Q: A tryptophan sits on a loop of the target, a DUF4873 domain-containing protein from Pseudonocardia, and the binder is a nanobody.

The target sequence is: MDEDDYAGPATVEVAGRELAVWARMVAVFEPTDGQTHWSGRLNSDHTLHELLDGSSTEITLRTTDGRATGKIGDPDPWGRYRVTGTGHPPFPPAPFPPAPVPLS

The starting nanobody is: QVQLQESGGGLVQPGGSLRLSCAASGSIFRESAMGWYRQAPGKQRELVAAINLSGYISYADSVKGRFTISRDNAKNTVYLQMNSLKPEDTAVYYCTALNLITELQYWGQGTQVTVSS

The predicted pose of the binder on its target:
């Protein structure tokens, strides 16, 4: 079961524009390089398609609780964009470790 | 209850045209990207065309310029206009819906398209 650390609204800054998107993102600490890697997928906006030329582009991704720069690549056939970054993610980190949350 | 229902398949000569339709429940249609896959005998299912809620459209390279996907939001229906059909287009065509937020995916039962002399 895929469980994202963040699922919700975000803002993409690219080419002098800000665009609202829906983002699903995860962050994973990688022991081999000692860094946190984060990645996600963004639902497309037709404006985002117009700003991207099909090559990898640096973007800023923001949520209410964080911001980070990352790289955005080609969309998949459904128009979802994959973003990746290294270091502090643009969303709050998951609690440590994720604990079962009792329903009350 | 039927979630996706394809129609419009049939037998057609090379160079001919067909229009496939897929009617979806309103809740699935409003929340989903819509698409068409096809599967020929002995082959893996492949994505042919997709159209998402923001208007992004994609096509398989083998159909670009010949097929057109569109959606009619008032009828909760997605269409695949298939022109200049070739024998290699022969397959069962499946409608699919993908909710891009929840990532749930729905499939129709398929409609046969046969392109033959």
């Amino acid at each position: 079961m895929d469980e994202d650390d963040y699922a919700g609204p975000a803002t993409v800054e690219v080419a002098g524009r800000e665009l609202a998107v829906w983002a699903r993102m995860v962050a994973v600490f990688e022991p081999t390089d000692g860094q946190t890697h984060w990645s996600g997928r963004l639902n497309s906006d037709h404006t985002l398609h117009e700003l991207l030329d099909g090559s990898s582009t640096e973007i800023t991704l923001r949520t209410t609780d964080g911001r980070a720069t990352g790289k955005i690549g080609d969309p998949d056939p459904w128009g979802r964009y994959r973003v990746t970054g290294t270091g502090h993610p643009p969303f709050p980190p998951a609690p440590f470790p994720p604990a079962p949350v009792p329903l009350s | 209850q039927v979630q996706l229902q394809e129609s419009g398949g049939g037998l057609v000569q090379p160079g001919g045209s067909l229009r496939l339709s897929c009617a979806a429940s309103g809740s699935i249609f409003r929340e989903s990207a819509m698409g068409w896959y096809r599967q020929a005998p002995g082959k893996q299912r492949e994505l042919v065309a997709a159209i998402n809620l923001s208007g992004y459209i994609s096509y398989a390279d083998s159909v670009k310029g010949r097929f057109t996907i569109s959606r009619d939001n008032a009828k909760n229906t997605v269409y695949l206009q298939m022109n200049s059909l070739k024998p290699e287009d022969t397959a069962v065509y499946y409608c699919t819906a993908l909710n891009l937020i929840t990532e749930l995916q729905y499939w129709g039962q398929g409609t046969q398209v046969t392109v033959s002399s």

Numbering runs sequentially along each chain rather than following an antibody scheme. How do the two meet?

A: Every structure here, and every gain or loss described, is a computed estimate rather than a measurement. That tryptophan, target W78, is surrounded by binder A33, A50, T96 and L98. The binder's CDR2 follows the target loop from P75 to G79, while CDR3 reaches target W22, R24, R41 and R80. The starting design is the current lead.

Q: What does S58D do in the binder's CDR2?

A: It is predicted to diminish binding sharply. S58 rests against target P77 and hydrogen-bonds to its backbone, whereas the variant cannot be placed reliably. Aspartate lacks the hydroxyl donor and may bring unwelcome charge near target D76.

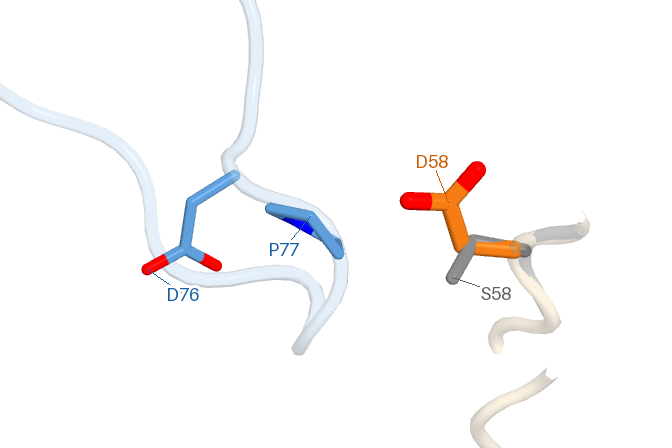
S58D is overlaid on the earlier pose near target D76 and P77, with the old side chain gray, the new one orange and target residues blue. These views use one predicted model apiece and draw its polar contacts as dashes; the description keeps to bonds found in a majority of the models.

Q: And the longer acid, S58E?

A: The modelled interface deteriorates severely, leaving no trustworthy arrangement. Extra reach does not help, which suggests that a carboxylate is a poor neighbour for the nonpolar ring of target P77.

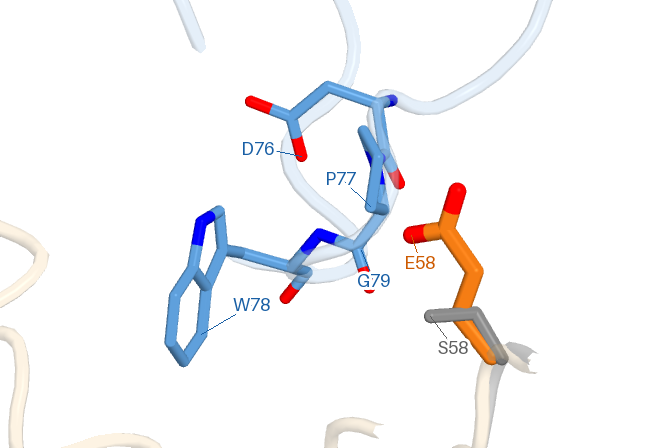
S58E is overlaid on the earlier pose beside target D76, P77, W78 and G79.

Q: What about N52R+L100D, spanning CDR2 and CDR3?

A: The pair is predicted to diminish binding greatly. Binder N52 hydrogen-bonds to target S44 and the W78 backbone, and L100 leans on target R80. The variant's position is uncertain. Arginine may be too long for the asparagine's role, but either replacement could be responsible.

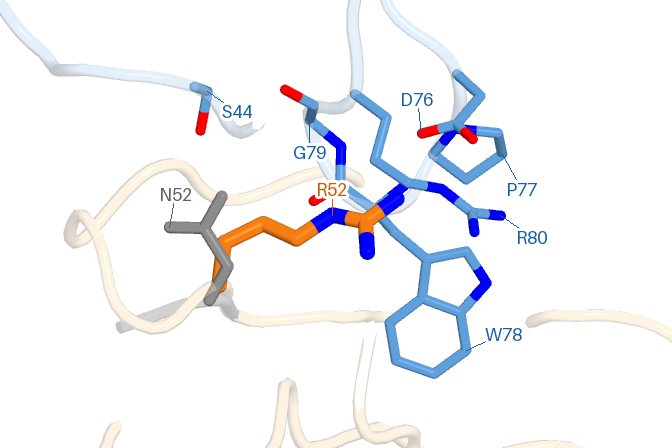
N52R is overlaid on the earlier pose near target S44, W78 and R80.

Q: How does Y56R fare in CDR2?

A: The modelled interface deteriorates badly. Binder Y56 lies against target H49, P75, W78 and G79, and with arginine no dependable complex emerges. A flexible, charged chain probably substitutes poorly for a broad ring here.

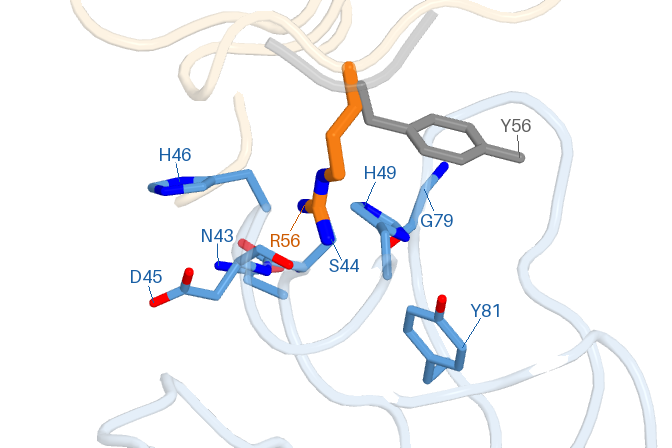
Y56R is overlaid on the earlier pose near target D45, H46, H49 and G79.

Q: What happens with S54N+S58W, both in CDR2?

A: Together they are predicted to boost binding, and this becomes the current lead. Binder S54 only grazes target S44, D45, H46 and H49, whereas N54 hydrogen-bonds to the S44 backbone and settles against D45 and H46. W58 gives up serine's hydrogen bond but stays against target P77, and aromatic rings generally pair well with proline. Elsewhere, binder Y37 gains contact with target W78, while L100 leaves target R80.

Both new side chains plausibly help, though neither is tested alone. Losing the serine's hydrogen bond is evidently tolerable here, so that loss alone is unlikely to explain the results with the acids.

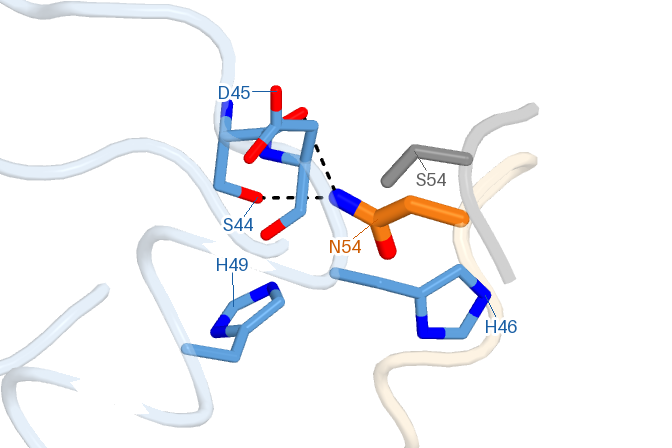
S54N is shown with target S44, D45, H46 and H49.

Q: What does G35M do in CDR1?

A: It is predicted to diminish binding steeply. Binder G35 just brushes target W78, and the methionine variant has no reliable placement. The absence of a side chain may be what leaves room for the tryptophan.

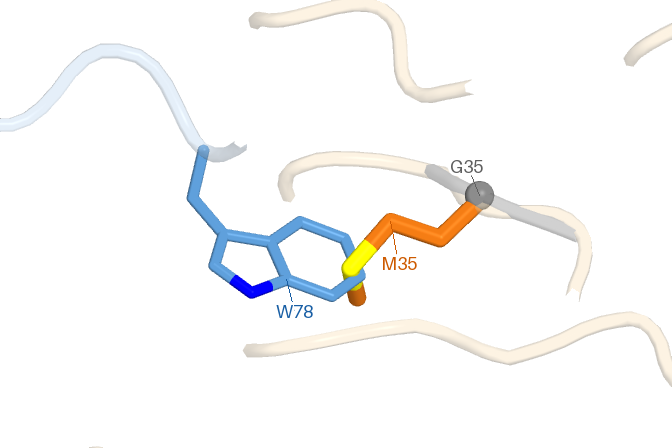
G35M is overlaid on the earlier pose beside target W78.

Q: What about Y56D?

A: The modelled interface deteriorates drastically. In the current lead, Y56 covers target H49, P75, P77 and G79. Aspartate yields no credible docking, presumably because a short, charged group cannot cover that surface.

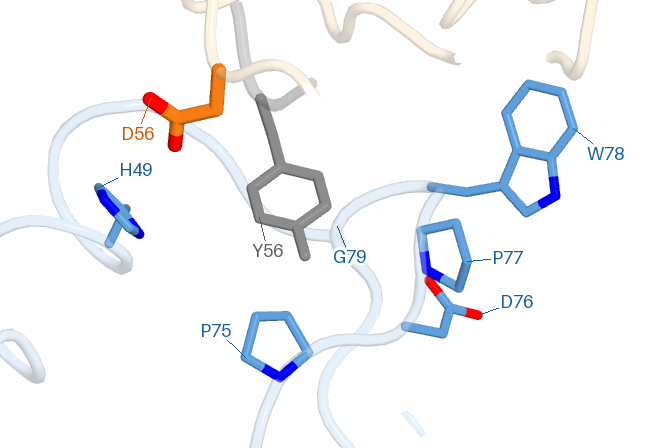
Y56D is shown with target H49 and the loop from P75 to G79.

Q: How does G55K+L98F turn out?

A: This trial is predicted to diminish binding, plainly but not drastically. Position 55 in CDR2 makes no lasting target contact as glycine or lysine. In CDR3, F98 keeps leucine's contact with target W78 and adds R80, so the contacts do not explain the decline. Lost glycine flexibility or the ring's bulk could matter, but their effects cannot be separated.

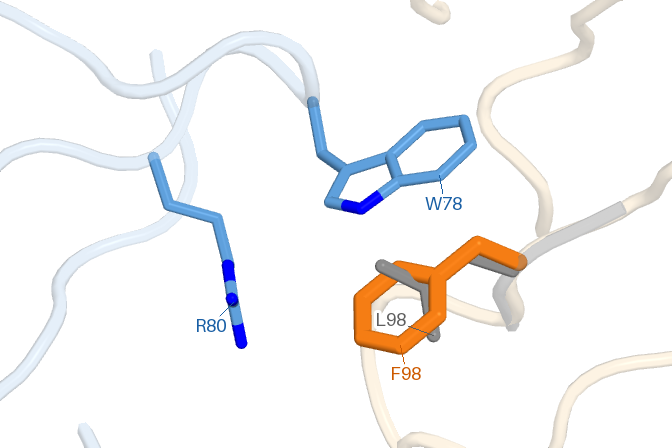
L98F is shown with target W78 and R80.

Q: What does a hydrophobic replacement, Y56V, do?

A: The modelled interface deteriorates heavily, and the binder's position becomes unclear. Valine is nonpolar but short and branched, probably unable to span from target H49 to the prolines as tyrosine does.

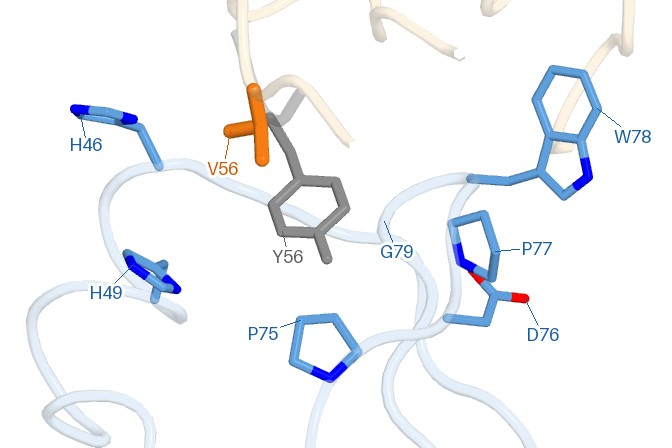
Y56V is shown with target H46, H49 and the loop from P75 to G79.

Q: And Y56S, which keeps a hydroxyl?

A: Serine is predicted to diminish binding markedly, with no convincing complex. A hydroxyl close to the backbone apparently cannot stand in for the ring's contact with target H49, P75, P77 and G79.

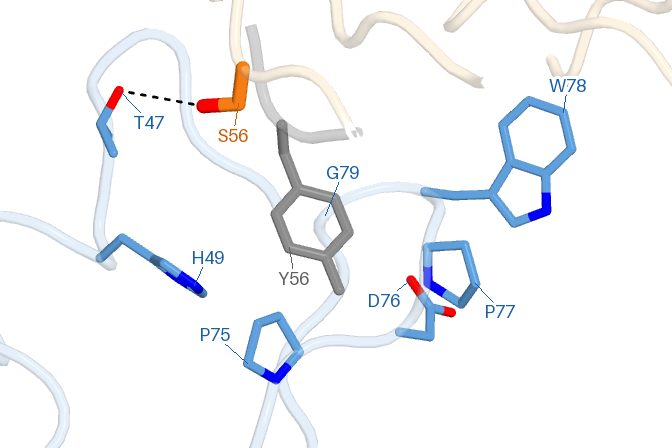
Y56S is shown with target T47, H49 and the loop from P75 to G79.

Q: What does the polar replacement G35Q do?

A: The modelled interface deteriorates severely. Glycine's light touch on target W78 gives way to an unresolved arrangement. Since methionine and glutamine differ in polarity yet fare alike, crowding is the likelier cause.

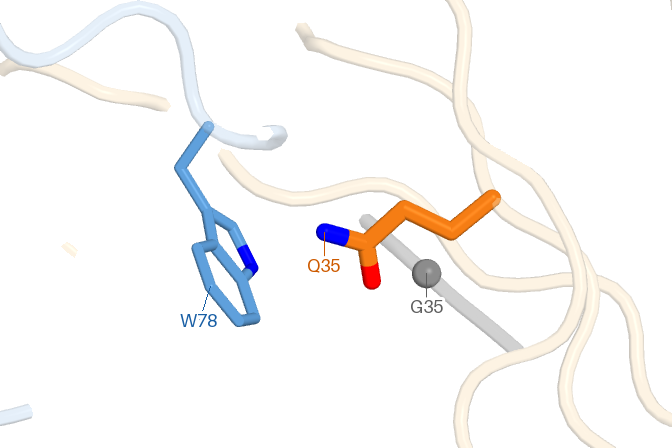
G35Q is overlaid on the earlier pose beside target W78.

Q: How does Y56R behave now that N54 and W58 are present?

A: Again it is predicted to diminish binding sharply, and the variant cannot be positioned with confidence. The altered neighbours do not appear to compensate for removing the ring from target H49 and the proline-bearing loop.

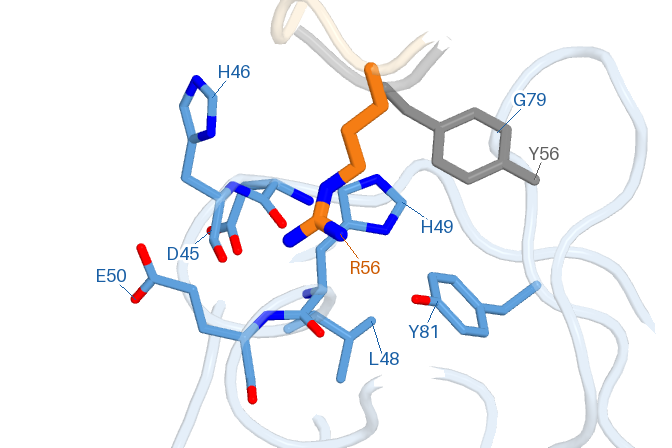
Y56R is overlaid on the earlier pose near target D45, H46, H49 and E50.

Q: What about A50P+T96A?

A: The modelled interface deteriorates greatly. Binder A50 in CDR2 and T96 in CDR3 both touch target W78, and the variant has no dependable fit. Proline could distort the strand and alanine could leave a gap, though this trial cannot tell which matters.

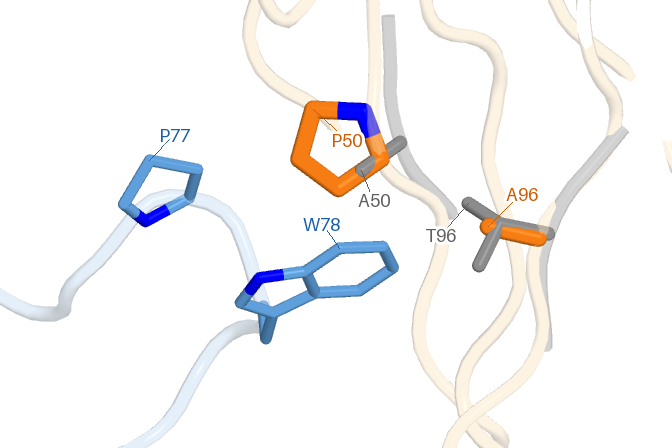
A50P+T96A is overlaid on the earlier pose beside target P77 and W78.

Q: What comes of L98D+E103D in CDR3?

A: The combination is predicted to diminish binding drastically. Binder L98 lies against target W78, while E103 forms salt bridges with target R24, R41 and R80 despite the like charge of nearby D4. No reliable complex remains. D98 may put charge against the tryptophan, and D103 may fall short of the arginines, but neither is isolated.

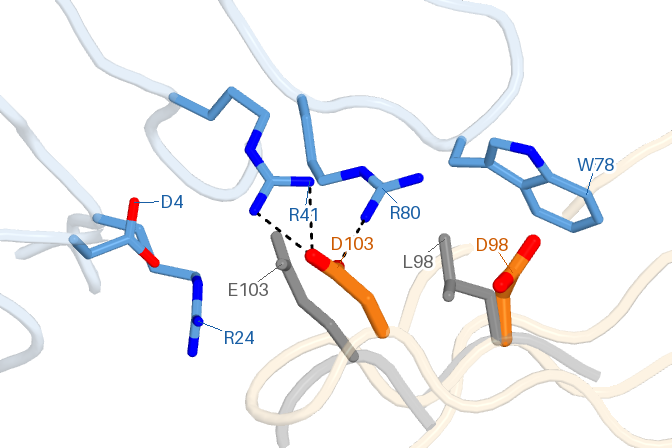
L98D+E103D is shown with target D4, R24, R41, W78 and R80.

Q: And A33V+Y56L?

A: The modelled interface deteriorates badly, leaving the binding geometry uncertain. A33 in CDR1 adjoins target W78, where valine may be too bulky. Leucine also lacks the flat face that Y56 offers target H49 and the prolines. Either could account for the result.

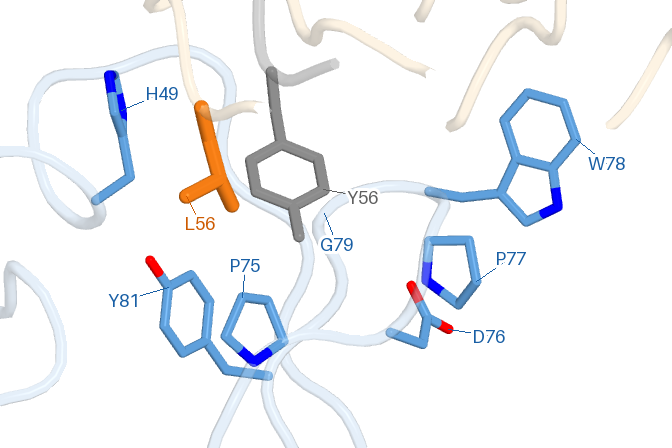
Y56L is shown with target H49, the loop from P75 to G79, and Y81.

Q: What does I101R do in CDR3?

A: It is predicted to boost binding greatly, and joins N54 and W58 in the current lead. I101 rests on target W22 and makes a backbone hydrogen bond to target R24. R101 keeps both and adds a backbone hydrogen bond to W22, while binder E103 gains close contact with target R41.

Arginine can lie along an aromatic ring, offering both a nonpolar stem and a positive charge, and that may seat CDR3 better against this strand. No new salt bridge appears for R101.

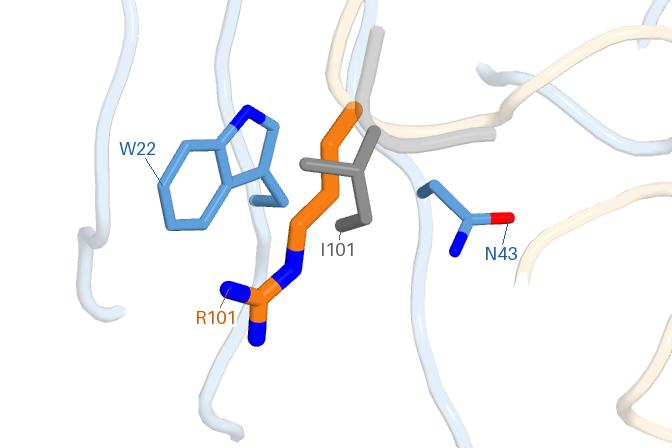
I101R is shown with target W22 and N43.

Q: What about Y56N+Q105L?

A: The modelled interface deteriorates steeply. In the current lead, Y56 contacts target P75 and G79, and Q105 in CDR3 only skims target W78. The variant has no trustworthy placement. Losing the ring fits the other trials at position 56, although Q105L may contribute.

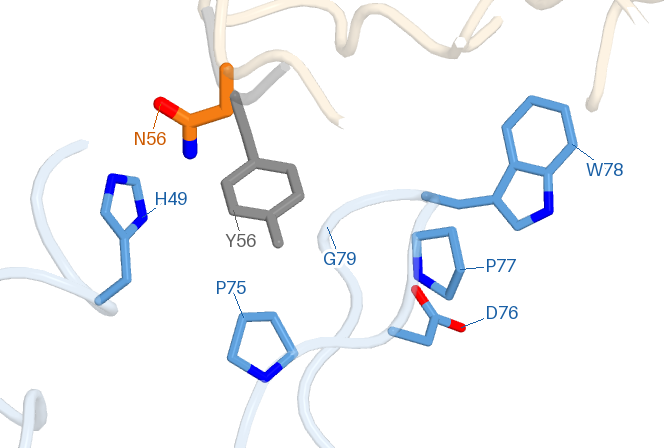
Y56N is overlaid on the earlier pose near target H49 and the loop from P75 to G79.

Q: Which design comes out best overall?

A: The one carrying S54N+S58W+I101R. It is predicted to bind far better than the start, with moderate confidence in the modelled interface.

Its sequence is: QVQLQESGGGLVQPGGSLRLSCAASGSIFRESAMGWYRQAPGKQRELVAAINLNGYIWYADSVKGRFTISRDNAKNTVYLQMNSLKPEDTAVYYCTALNLRTELQYWGQGTQVTVSS

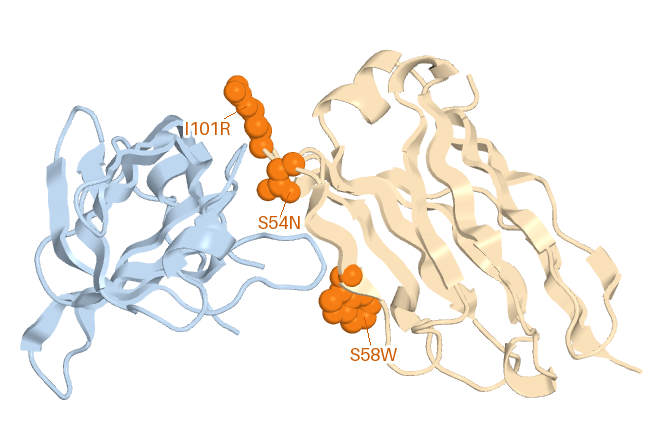
The whole final complex shows the target in pale blue, the binder in pale orange and the side chains that differ from the start as orange spheres.

Q: What does this target want from a binder?

A: The predictions favor a snug, uncharged pocket for target W78, lined by binder A33, framework L47, A50, T96 and L98, with glycine at 35 apparently leaving space.

In CDR2, they favor tyrosine at 56 against target P75 and G79, though other aromatics are untested. They also favor, as a pair, tryptophan at 58 against target P77 and asparagine at 54 bonding to the target's S44 backbone. Binder N52 adds hydrogen bonds to target N43 and the W78 backbone.

In CDR3, they favor arginine at 101 along target W22, the clearest gain from a single replacement. L100 rests on target N43, and glutamate at 103 reaches target R24, R41 and R80.

The predictions argue against acids at 58, long side chains at 35, and charged, small or aliphatic residues at 56. Caution about altering 33, 50, 52, 55, 96, 98, 100, 103 and 105 is less certain, since those positions change only in pairs.